# An antibody Fv against a Streptomyces response regulator

The starting design was an antibody Fv that lay across two helices and the C-terminal tail of its target, a response regulator transcription factor from Streptomyces, possibly represented here by a single domain. All structures and binding outcomes described here came from computation, not from experiment.

Target sequence: MSHREIEVVRLLAEGRSNRAIAEALYLSEATVKTHLVRVHRKLRVDNRAAAVSAAVRRGLLELT

Starting design: VH: EVQLVQSGAEVKKPGASVKVSCKASGYTFTSYGMHWVRQAPGQGLEWIGGIYPFANVAYYRRKFQGRVTMTADTSTSTVYMELSSLRSEDTAVYYCARYQRDSVRGLNYIDYWGQGTLVTVSS VL: DVQVTQSPSSLSASVGDRVTITCRSSQSVLYSDGKNRLSWYLHKPGKAPQLLIYDASTRASGVPDRFSGSGSGTDFTLTISSLQPEDFATYYCLQLYKNSLTFGQGTKVEIK

Structure prediction before any mutation:
């Protein structure tokens, strides 16, 4: 996964909406949705919670 | 008025399991982590592990790996910690504690604690 | 695994005294965002622990300004500028490193 995609998933794991993620990263909501589509494809998941879980299992997100 | 309310005291025999609950209120449950910390008599605070309820993802201290399971029920805003194969050294007060993680603001700390649950393991 | 050492293990002090407690980590907790993943807690028997300081030096909401934290990387200090009757307690530092949280062993502050 790209650096930007990891940043999006990290903020997703913190329970943020697409709008909040977009604001934090200085992106449009449309761009955040595009990143999430790519993340879902790359992690082979179909929802936000599963994306976070898969990212953690792959060691892409640390606790801290 | 963040509140973390834990289940009551437990007495267990060696080899048994215990499951402690922590009901959260006063905040958005899925936006924060929940950690478990214990204190055995005469000892300091010891981190056991933590769970992130949004995706039901948990991290455990290596020493507890294989004996501890943490789960979250978002419909009741409740986190559970189950510790199995209990030994006398597991006698402690067990605390749940809310973990603030905000990578935008750079926040990483425990801010609110439950009242504690005494678990006594004796023969 | 990160090792965290507090000093001293206990101390006796009088109301009004300046108290200094140190916390040393085997690994740097200074992250790339310039923040130290180190916090301080107060714990009294029969009570839940209470957050005092996070990010090494930032006071939590509602914490009196007599509490201050300093340090960076591996060495950290909690200072109580003028000890009050309610400050007799055990103090813990907590550091965060990767996938774990580690408490110091605690410092008991007792009335002289």
């Amino acid at each position: 996964m790209s650096h930007r995609e990891i940043e999006v998933v990290r903020l997703l794991a913190e329970g943020r909406s697409n709008r909040a993620i977009a604001e934090a990263l200085y992106l449009s909501e449309a761009t955040v949705k595009t990143h999430l589509v790519r993340v879902h494809r790359k992690l082979r998941v179909d929802n936000r919670a599963a994306a976070v879980s898969a990212a953690v299992r792959r060691g892409l997100l640390e606790l801290t | 008025e963040v509140q973390l309310v834990q289940s009551g005291a437990e007495v267990k025999k060696p080899g048994a399991s215990v499951k402690v609950s922590c009901k959260a209120s006063g905040y958005t449950f899925t936006s924060y982590g929940m950690h478990w910390v214990r204190q055995a008599p005469g000892q300091g605070l010891e981190w056991i592990g933590g769970i992130y309820p949004f995706a039901n993802v948990a991290y455990y201290r290596r020493k507890f790996q294989g004996r501890v399971t943490m789960t979250a029920d978002t419909s009741t805003s409740t986190v559970y910690m189950e510790l199995s194969s209990l030994r006398s050294e597991d006698t402690a007060v067990y605390y749940c504690a809310r973990y603030q993680r905000d990578s935008v603001r750079g926040l990483n700390y425990i801010d609110y604690w439950g009242q504690g649950t005494l678990v006594t393991v004796s023969s | 695994d990160v090792q965290v050492t507090q000093s001293p293990s206990s101390l006796s002090a009088s109301v009004g005294d300046r108290v200094t407690i140190t916390c040393r980590s085997s690994q740097s907790v200074l992250y790339s965002d310039g923040k130290n993943r180190l916090s301080w807690y107060l714990h009294k028997p029969g009570k839940a622990p209470q957050l005092l300081i996070y990010d090494a030096s930032t006071r939590a909401s509602g914490v009196p300004d007599r509490f201050s934290g300093s340090g960076s990387g591996t060495d950290f200090t909690l200072t109580i500028s003028s000890l009050q009757p309610e400050d007799f307690a055990t103090y813990y530092c907590l550091q965060l490193y990767k996938n774990s949280l580690t408490f110091g062993q605690g410092t008991k502050v007792e009335i002289k």

Residues are numbered sequentially along each chain, not by an antibody numbering scheme.

In CDR-H2, heavy Phe54, Ala55 and Val57 covered a largely nonpolar patch around target Ala49, Val52 and Val56. CDR-H3 met a charged edge, where heavy Arg101 formed a salt bridge with target Glu14, and heavy Asp102 another with target Arg16. The target's tail, Glu62 to Thr64, lay between the two chains, with heavy-chain aromatic rings around its Leu63 and light-chain hydrogen bonds along its backbone.

Each variant was made from the baseline, the best design up to that point, and its substitutions were carried forward only if it became the new baseline.

## The target's tail and the charged edge

The first variant changed light leucine 96, which rested against target Thr64, to isoleucine. Predicted affinity was about the same, and the starting design remained the baseline. Isoleucine only grazed Thr64, while heavy Tyr99 gained contact with that residue, so one contact may have made up for the other.

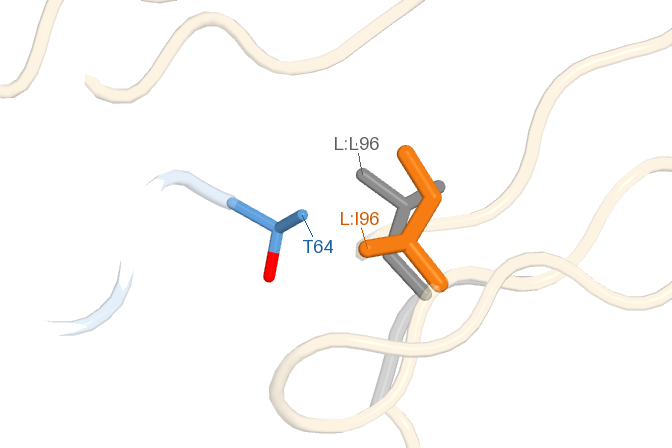
Light leucine 96 to isoleucine beside target Thr64, with the old side chain in gray, the new one in orange and the target in blue. In every panel, a dashed line is a polar contact in that particular model; the description keeps to bonds found in a majority of the models.

Light tyrosine 97, at the fringe of target Thr64, was changed to glycine. The variant scored level with the baseline and was not kept. The glycine backbone hydrogen-bonded to Thr64, while light Leu96 and Lys98 each lost an interaction there. The ring had apparently contributed little.

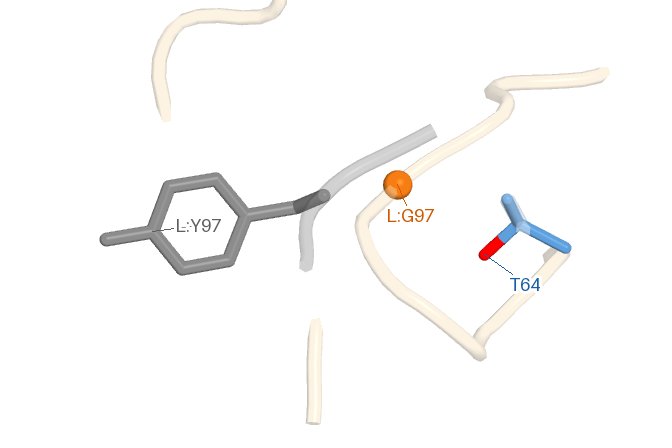
Light tyrosine 97 to glycine, with target Thr64.

In CDR-H3, heavy aspartate 102 to serine was paired with heavy valine 104 to glutamine. Both original residues engaged target Arg16, the first through a salt bridge and the second through packing. The calculation strongly disfavored the pair, and it was dropped. No reliable pose emerged, so there were no new contacts to interpret. Disturbing both partners of Arg16 may have loosened this edge, but neither substitution could be singled out.

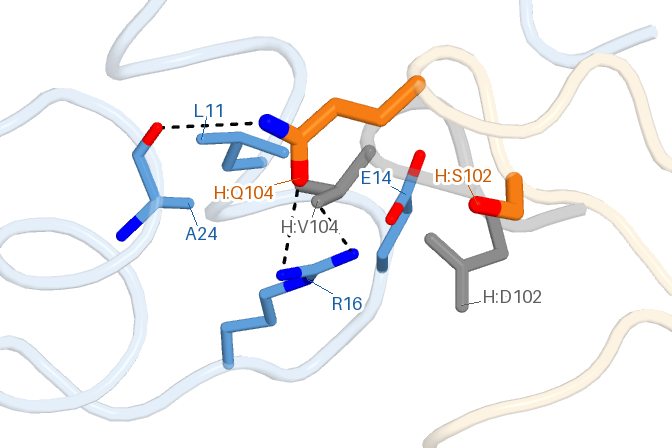
Heavy aspartate 102 to serine and valine 104 to glutamine, with target Leu11, Glu14, Arg16 and Ala24.

Light asparagine 99 to aspartate altered a residue that lay against target Glu62 and Leu63 and hydrogen-bonded to the Leu63 backbone. This variant came out behind in the prediction, so asparagine stayed. Aspartate kept those contacts and even added hydrogen bonds to target Thr64. A negative charge beside Glu62 probably cost more than the extra bonds returned.

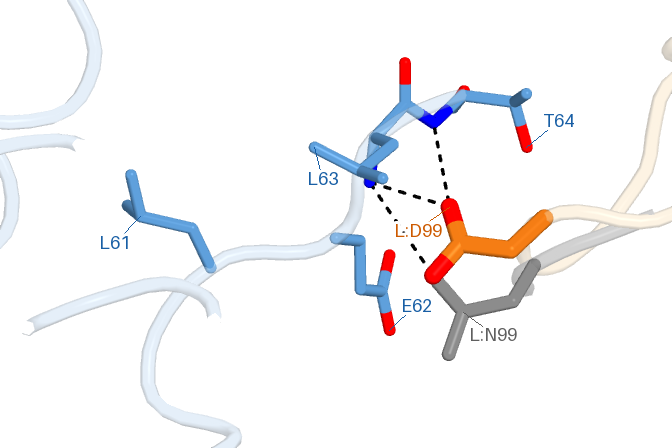
Light asparagine 99 to aspartate, along target Leu61 to Thr64.

Light tyrosine 31 to glycine came together with light lysine 98 to histidine. The tyrosine had hydrogen-bonded to target Thr64, and the lysine had touched target Glu62 while its backbone bonded to Thr64. Predicted affinity was higher, and this became the baseline. Gly31 made no lasting contact and His98 only brushed Thr64, but new hydrogen bonds linked heavy Tyr59 to the target Leu63 backbone and the light Leu96 backbone to Thr64. The tail may have settled into a better position, although the separate effects of the substitutions were unknown.

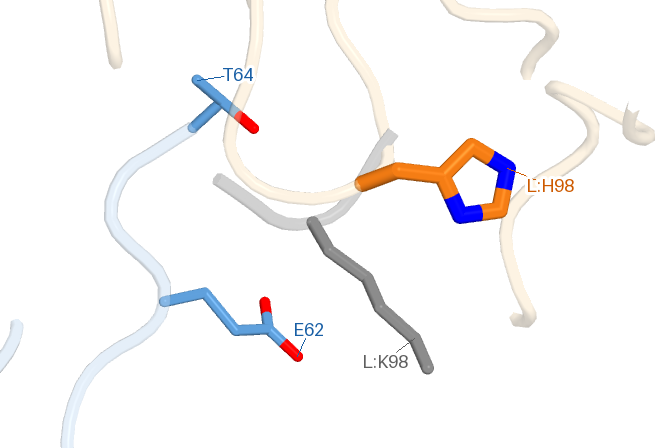
Light lysine 98 to histidine, with target Glu62 and Thr64.

The next variant combined heavy tyrosine 59 to leucine, heavy tyrosine 99 to histidine and light histidine 98 back to lysine. Tyr59 had packed against target Leu63 and bonded to its backbone, whereas the other two hardly reached the tail. The combination scored above the baseline and replaced it. Heavy His99 now pressed against target Thr64, light Lys98 again touched target Glu62 and bonded to Thr64, and heavy Leu59 had no steady partner. Nearby, heavy Val57 reached Leu63 and light Arg37 bonded to the Thr64 backbone. A closer fit around the end of the tail was a plausible cause, with the credit belonging to the set.

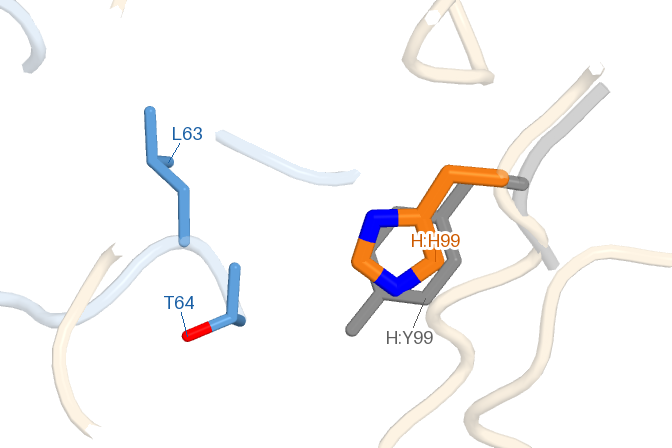
Heavy tyrosine 99 to histidine, with target Leu63 and Thr64.

## Polar side chains in CDR-L3 and CDR-H3

Light valine 29 to isoleucine was tried with light asparagine 99 to serine. The valine had no regular contact with the target, while the asparagine touched target Glu62 and hydrogen-bonded to Leu63 and Thr64. The pair was disfavored by the calculation and set aside. Ile29 also stayed off the target, and Ser99 kept the hydrogen bonds but lost the packing against Glu62, making the shorter side chain the likelier cause.

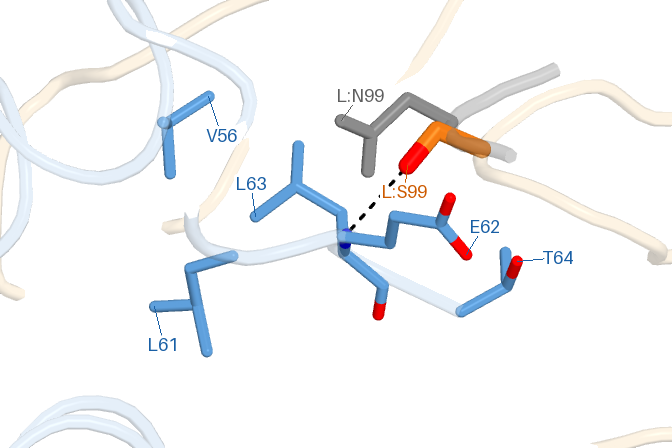
Light asparagine 99 to serine, with target Val56 and Leu61 to Thr64.

Heavy aspartate 102, which paired with target Arg16 but also sat near the negative target Glu14, was changed to asparagine. The prediction was essentially unchanged, and aspartate was retained. Asparagine hydrogen-bonded to Arg16. Giving up the salt bridge may have been balanced by relief from the repulsion with Glu14.

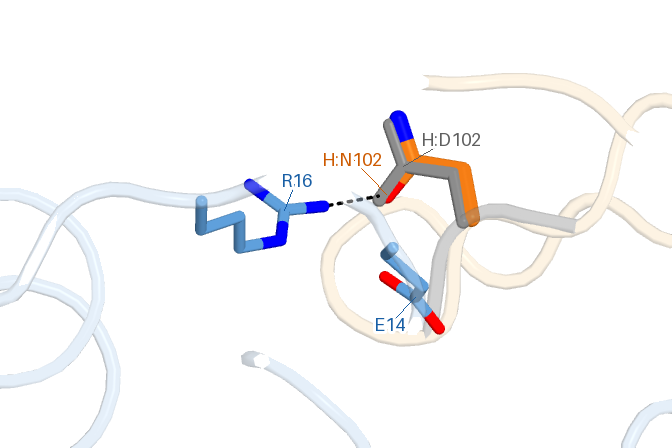
Heavy aspartate 102 to asparagine, with target Glu14 and Arg16.

Light asparagine 99 to tryptophan placed an aromatic ring where the amide had met target Glu62 and the Leu63 backbone. The variant scored far below the baseline and was discarded. Tryptophan packed against target Val56 and Glu62, but the hydrogen bond to Leu63 disappeared, as did the contact between light Lys98 and Glu62. The ring was probably too bulky for this small polar site.

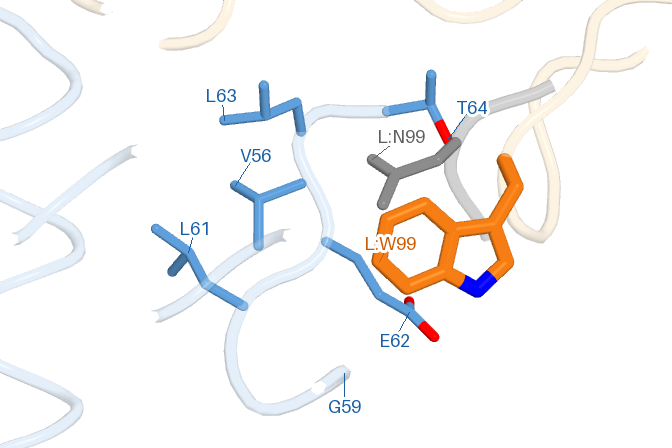
Light asparagine 99 to tryptophan, with target Val56, Gly59 and Leu61 to Thr64.

Light asparagine 99 to lysine put a positive charge at the same position, next to target Glu62. Predicted affinity was lower, and the baseline stood. Lysine formed no salt bridge with Glu62, and of the asparagine's contacts it kept only the backbone hydrogen bond to target Thr64. An opposite charge nearby was apparently no substitute for a well-placed amide.

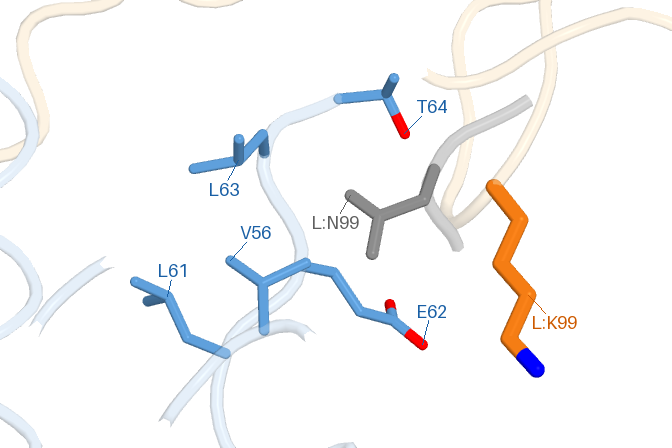
Light asparagine 99 to lysine, with target Val56 and Leu61 to Thr64.

Light asparagine 99 to serine was then made alone, shortening the side chain that met target Glu62 and Leu63. It was inferior by the score and was not adopted, so serine carried a cost even without the change at light position 29. It hydrogen-bonded to target Glu62, Leu63 and Thr64, yet again failed to pack against Glu62. Filling the site seemed to matter more than adding hydrogen bonds.

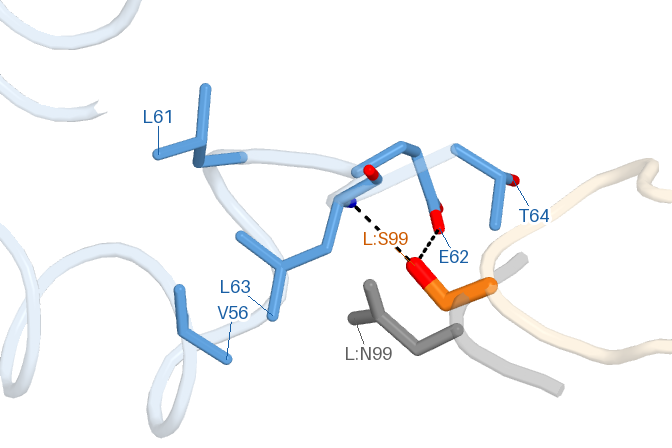
Light asparagine 99 to serine, beside target Val56 and Leu61 to Thr64.

Heavy histidine 99 to tyrosine, a reversion, was combined with heavy serine 103 to glycine. The histidine had rested on target Thr64, and the serine had held target Glu14 through both backbone and hydroxyl. The variant came out behind in the prediction, and neither change was kept. Tyrosine still touched Thr64, while glycine retained only the backbone bond to Glu14. The missing hydroxyl and a more flexible loop could explain this, though the reversion may have contributed.

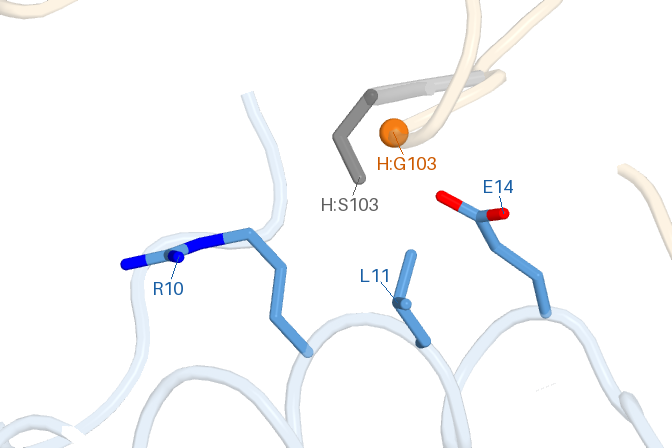
Heavy serine 103 to glycine, with target Arg10, Leu11 and Glu14.

## CDR-H2, the nonpolar patch and its surroundings

Heavy tyrosine 52, which lay against target Leu63, was changed to isoleucine. The calculation favored this substitution, and it entered the baseline. Isoleucine kept the Leu63 contact and also reached target Val52. Its neighbors shifted too: heavy Phe54, Ala55 and Val57 gained contacts with target Ala49, Ser53 and Arg57, respectively, while some contacts with target Leu12 and the tail were lost. The compact, branched side chain probably let the loop sit closer to the helix.

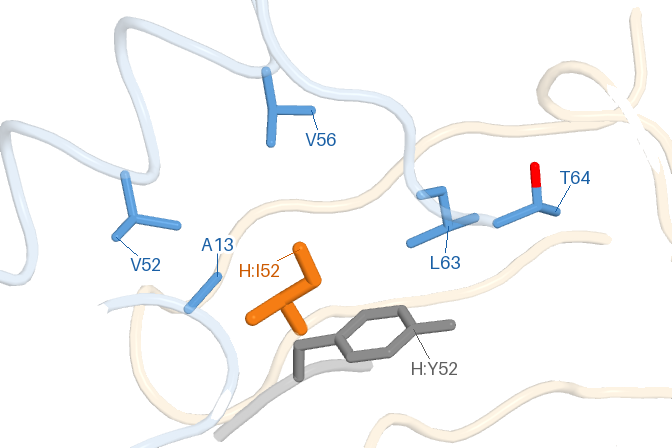
Heavy tyrosine 52 to isoleucine, with target Ala13, Val52, Val56, Leu63 and Thr64.

Heavy serine 31 to lysine accompanied heavy phenylalanine 54 to arginine. The serine had skimmed target Glu14 and Gly15, and the phenylalanine had covered target Arg48, Ala49 and Val52. Predicted affinity was much lower, and the pair was rejected. Lys31 touched Gly15, while Arg54 turned to target Leu12 and Ala13, bonding to the Leu12 backbone with its charge close to Arg48. Lost nonpolar packing and charge repulsion were the likely costs, although the arginine was not tested alone.

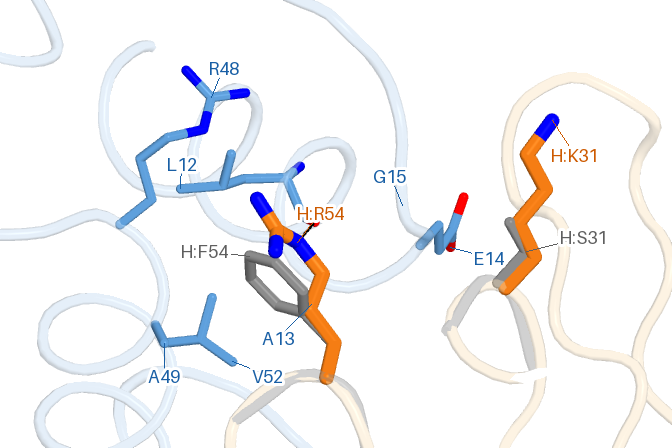
Heavy serine 31 to lysine and phenylalanine 54 to arginine, with target Leu12 to Gly15, Arg48, Ala49 and Val52.

Heavy aspartate 102 to lysine and light asparagine 99 to histidine changed the partner of target Arg16 and a partner of the tail together. The variant scored below the baseline and went no further. Lysine scarcely touched target Glu14 or Arg16, and heavy Arg101 lost its salt bridge to Glu14. Histidine lay against target Gly59 and Glu62 without the asparagine's hydrogen bonds. Either site could have accounted for the decline.

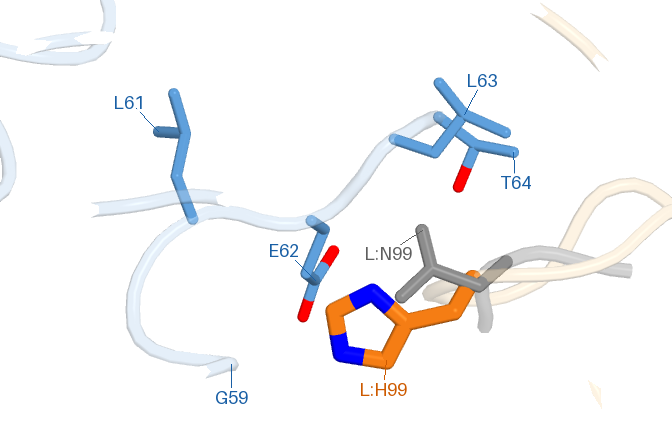
Light asparagine 99 to histidine, with target Gly59 and Leu61 to Thr64.

Another variant joined heavy phenylalanine 54 to leucine, heavy serine 103 to alanine and light serine 100 to arginine. In that order, the old residues had covered the patch around target Val52, hydrogen-bonded to target Glu14 and grazed target Thr64. The set came out far behind in the prediction and was dropped. The complex could not be modelled with confidence, so contacts offered no explanation. On chemical grounds, losing the ring or the hydroxyl, or crowding the tail, might each have contributed.

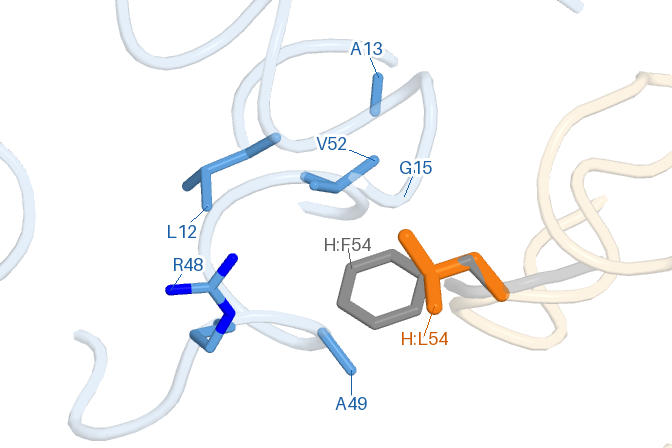
Heavy phenylalanine 54 to leucine, with target Leu12, Ala13, Gly15, Arg48, Ala49 and Val52.

Heavy leucine 59, by now in contact with target Val56 and Leu63, was changed back to tyrosine. The two scored about equally, and leucine stayed. Tyrosine touched only Leu63. Heavy Arg101 lost its salt bridge to target Glu14, but both it and light Ser32 gained hydrogen bonds to target Glu62, so the gains and losses may have cancelled.

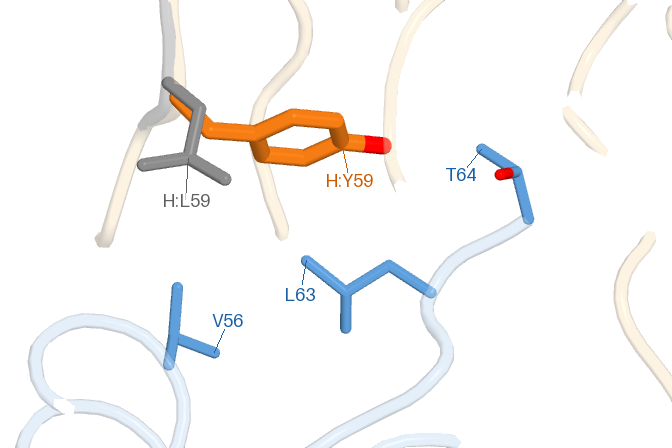
Heavy leucine 59 to tyrosine, with target Val56, Leu63 and Thr64.

## The whole interface

The best design overall was the baseline established by heavy tyrosine 52 to isoleucine. It also carried heavy tyrosine 59 to leucine, heavy tyrosine 99 to histidine and light tyrosine 31 to glycine, with light position 98 back at its original lysine. It was far superior to the starting design by the score, and its interface was predicted with confidence.

Final design: VH: EVQLVQSGAEVKKPGASVKVSCKASGYTFTSYGMHWVRQAPGQGLEWIGGIIPFANVALYRRKFQGRVTMTADTSTSTVYMELSSLRSEDTAVYYCARHQRDSVRGLNYIDYWGQGTLVTVSS VL: DVQVTQSPSSLSASVGDRVTITCRSSQSVLGSDGKNRLSWYLHKPGKAPQLLIYDASTRASGVPDRFSGSGSGTDFTLTISSLQPEDFATYYCLQLYKNSLTFGQGTKVEIK

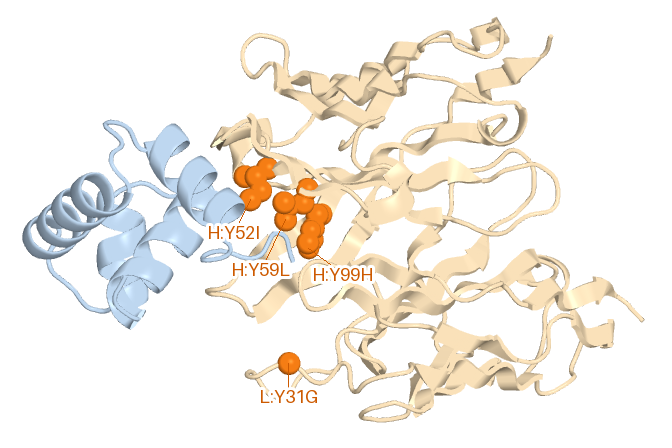
The final complex, with the target in pale blue, the binder in pale orange and the side chains that differ from the start as orange spheres.

On the target's helical patch, the predictions favored nonpolar side chains: a compact isoleucine at heavy 52 spanning target Val52 and Leu63, and phenylalanine at heavy 54, supported by heavy Ala55 and Val57. Both variants that replaced Phe54 scored far lower, though each carried other substitutions. Heavy 59 accepted leucine or tyrosine.

At the charged edge, the favored arrangement had heavy Arg101 and Ser103 holding target Glu14, and heavy Asp102 and Val104 holding target Arg16. Neutral asparagine served about as well at heavy 102. Combinations that removed the Ser103 hydroxyl, reversed the charge at 102 or replaced both partners of Arg16 were disfavored.

Along the tail, the predictions favored packing around target Leu63 and hydrogen bonds to the target backbone. Light Gly31 and heavy His99 belonged to favored combinations, and light 96 and 97 tolerated the changes tried. The clearest preference was for a small, neutral amide at light 99. By the calculation, shorter, charged or bulky aromatic replacements for that asparagine were best avoided, even when they made additional contacts.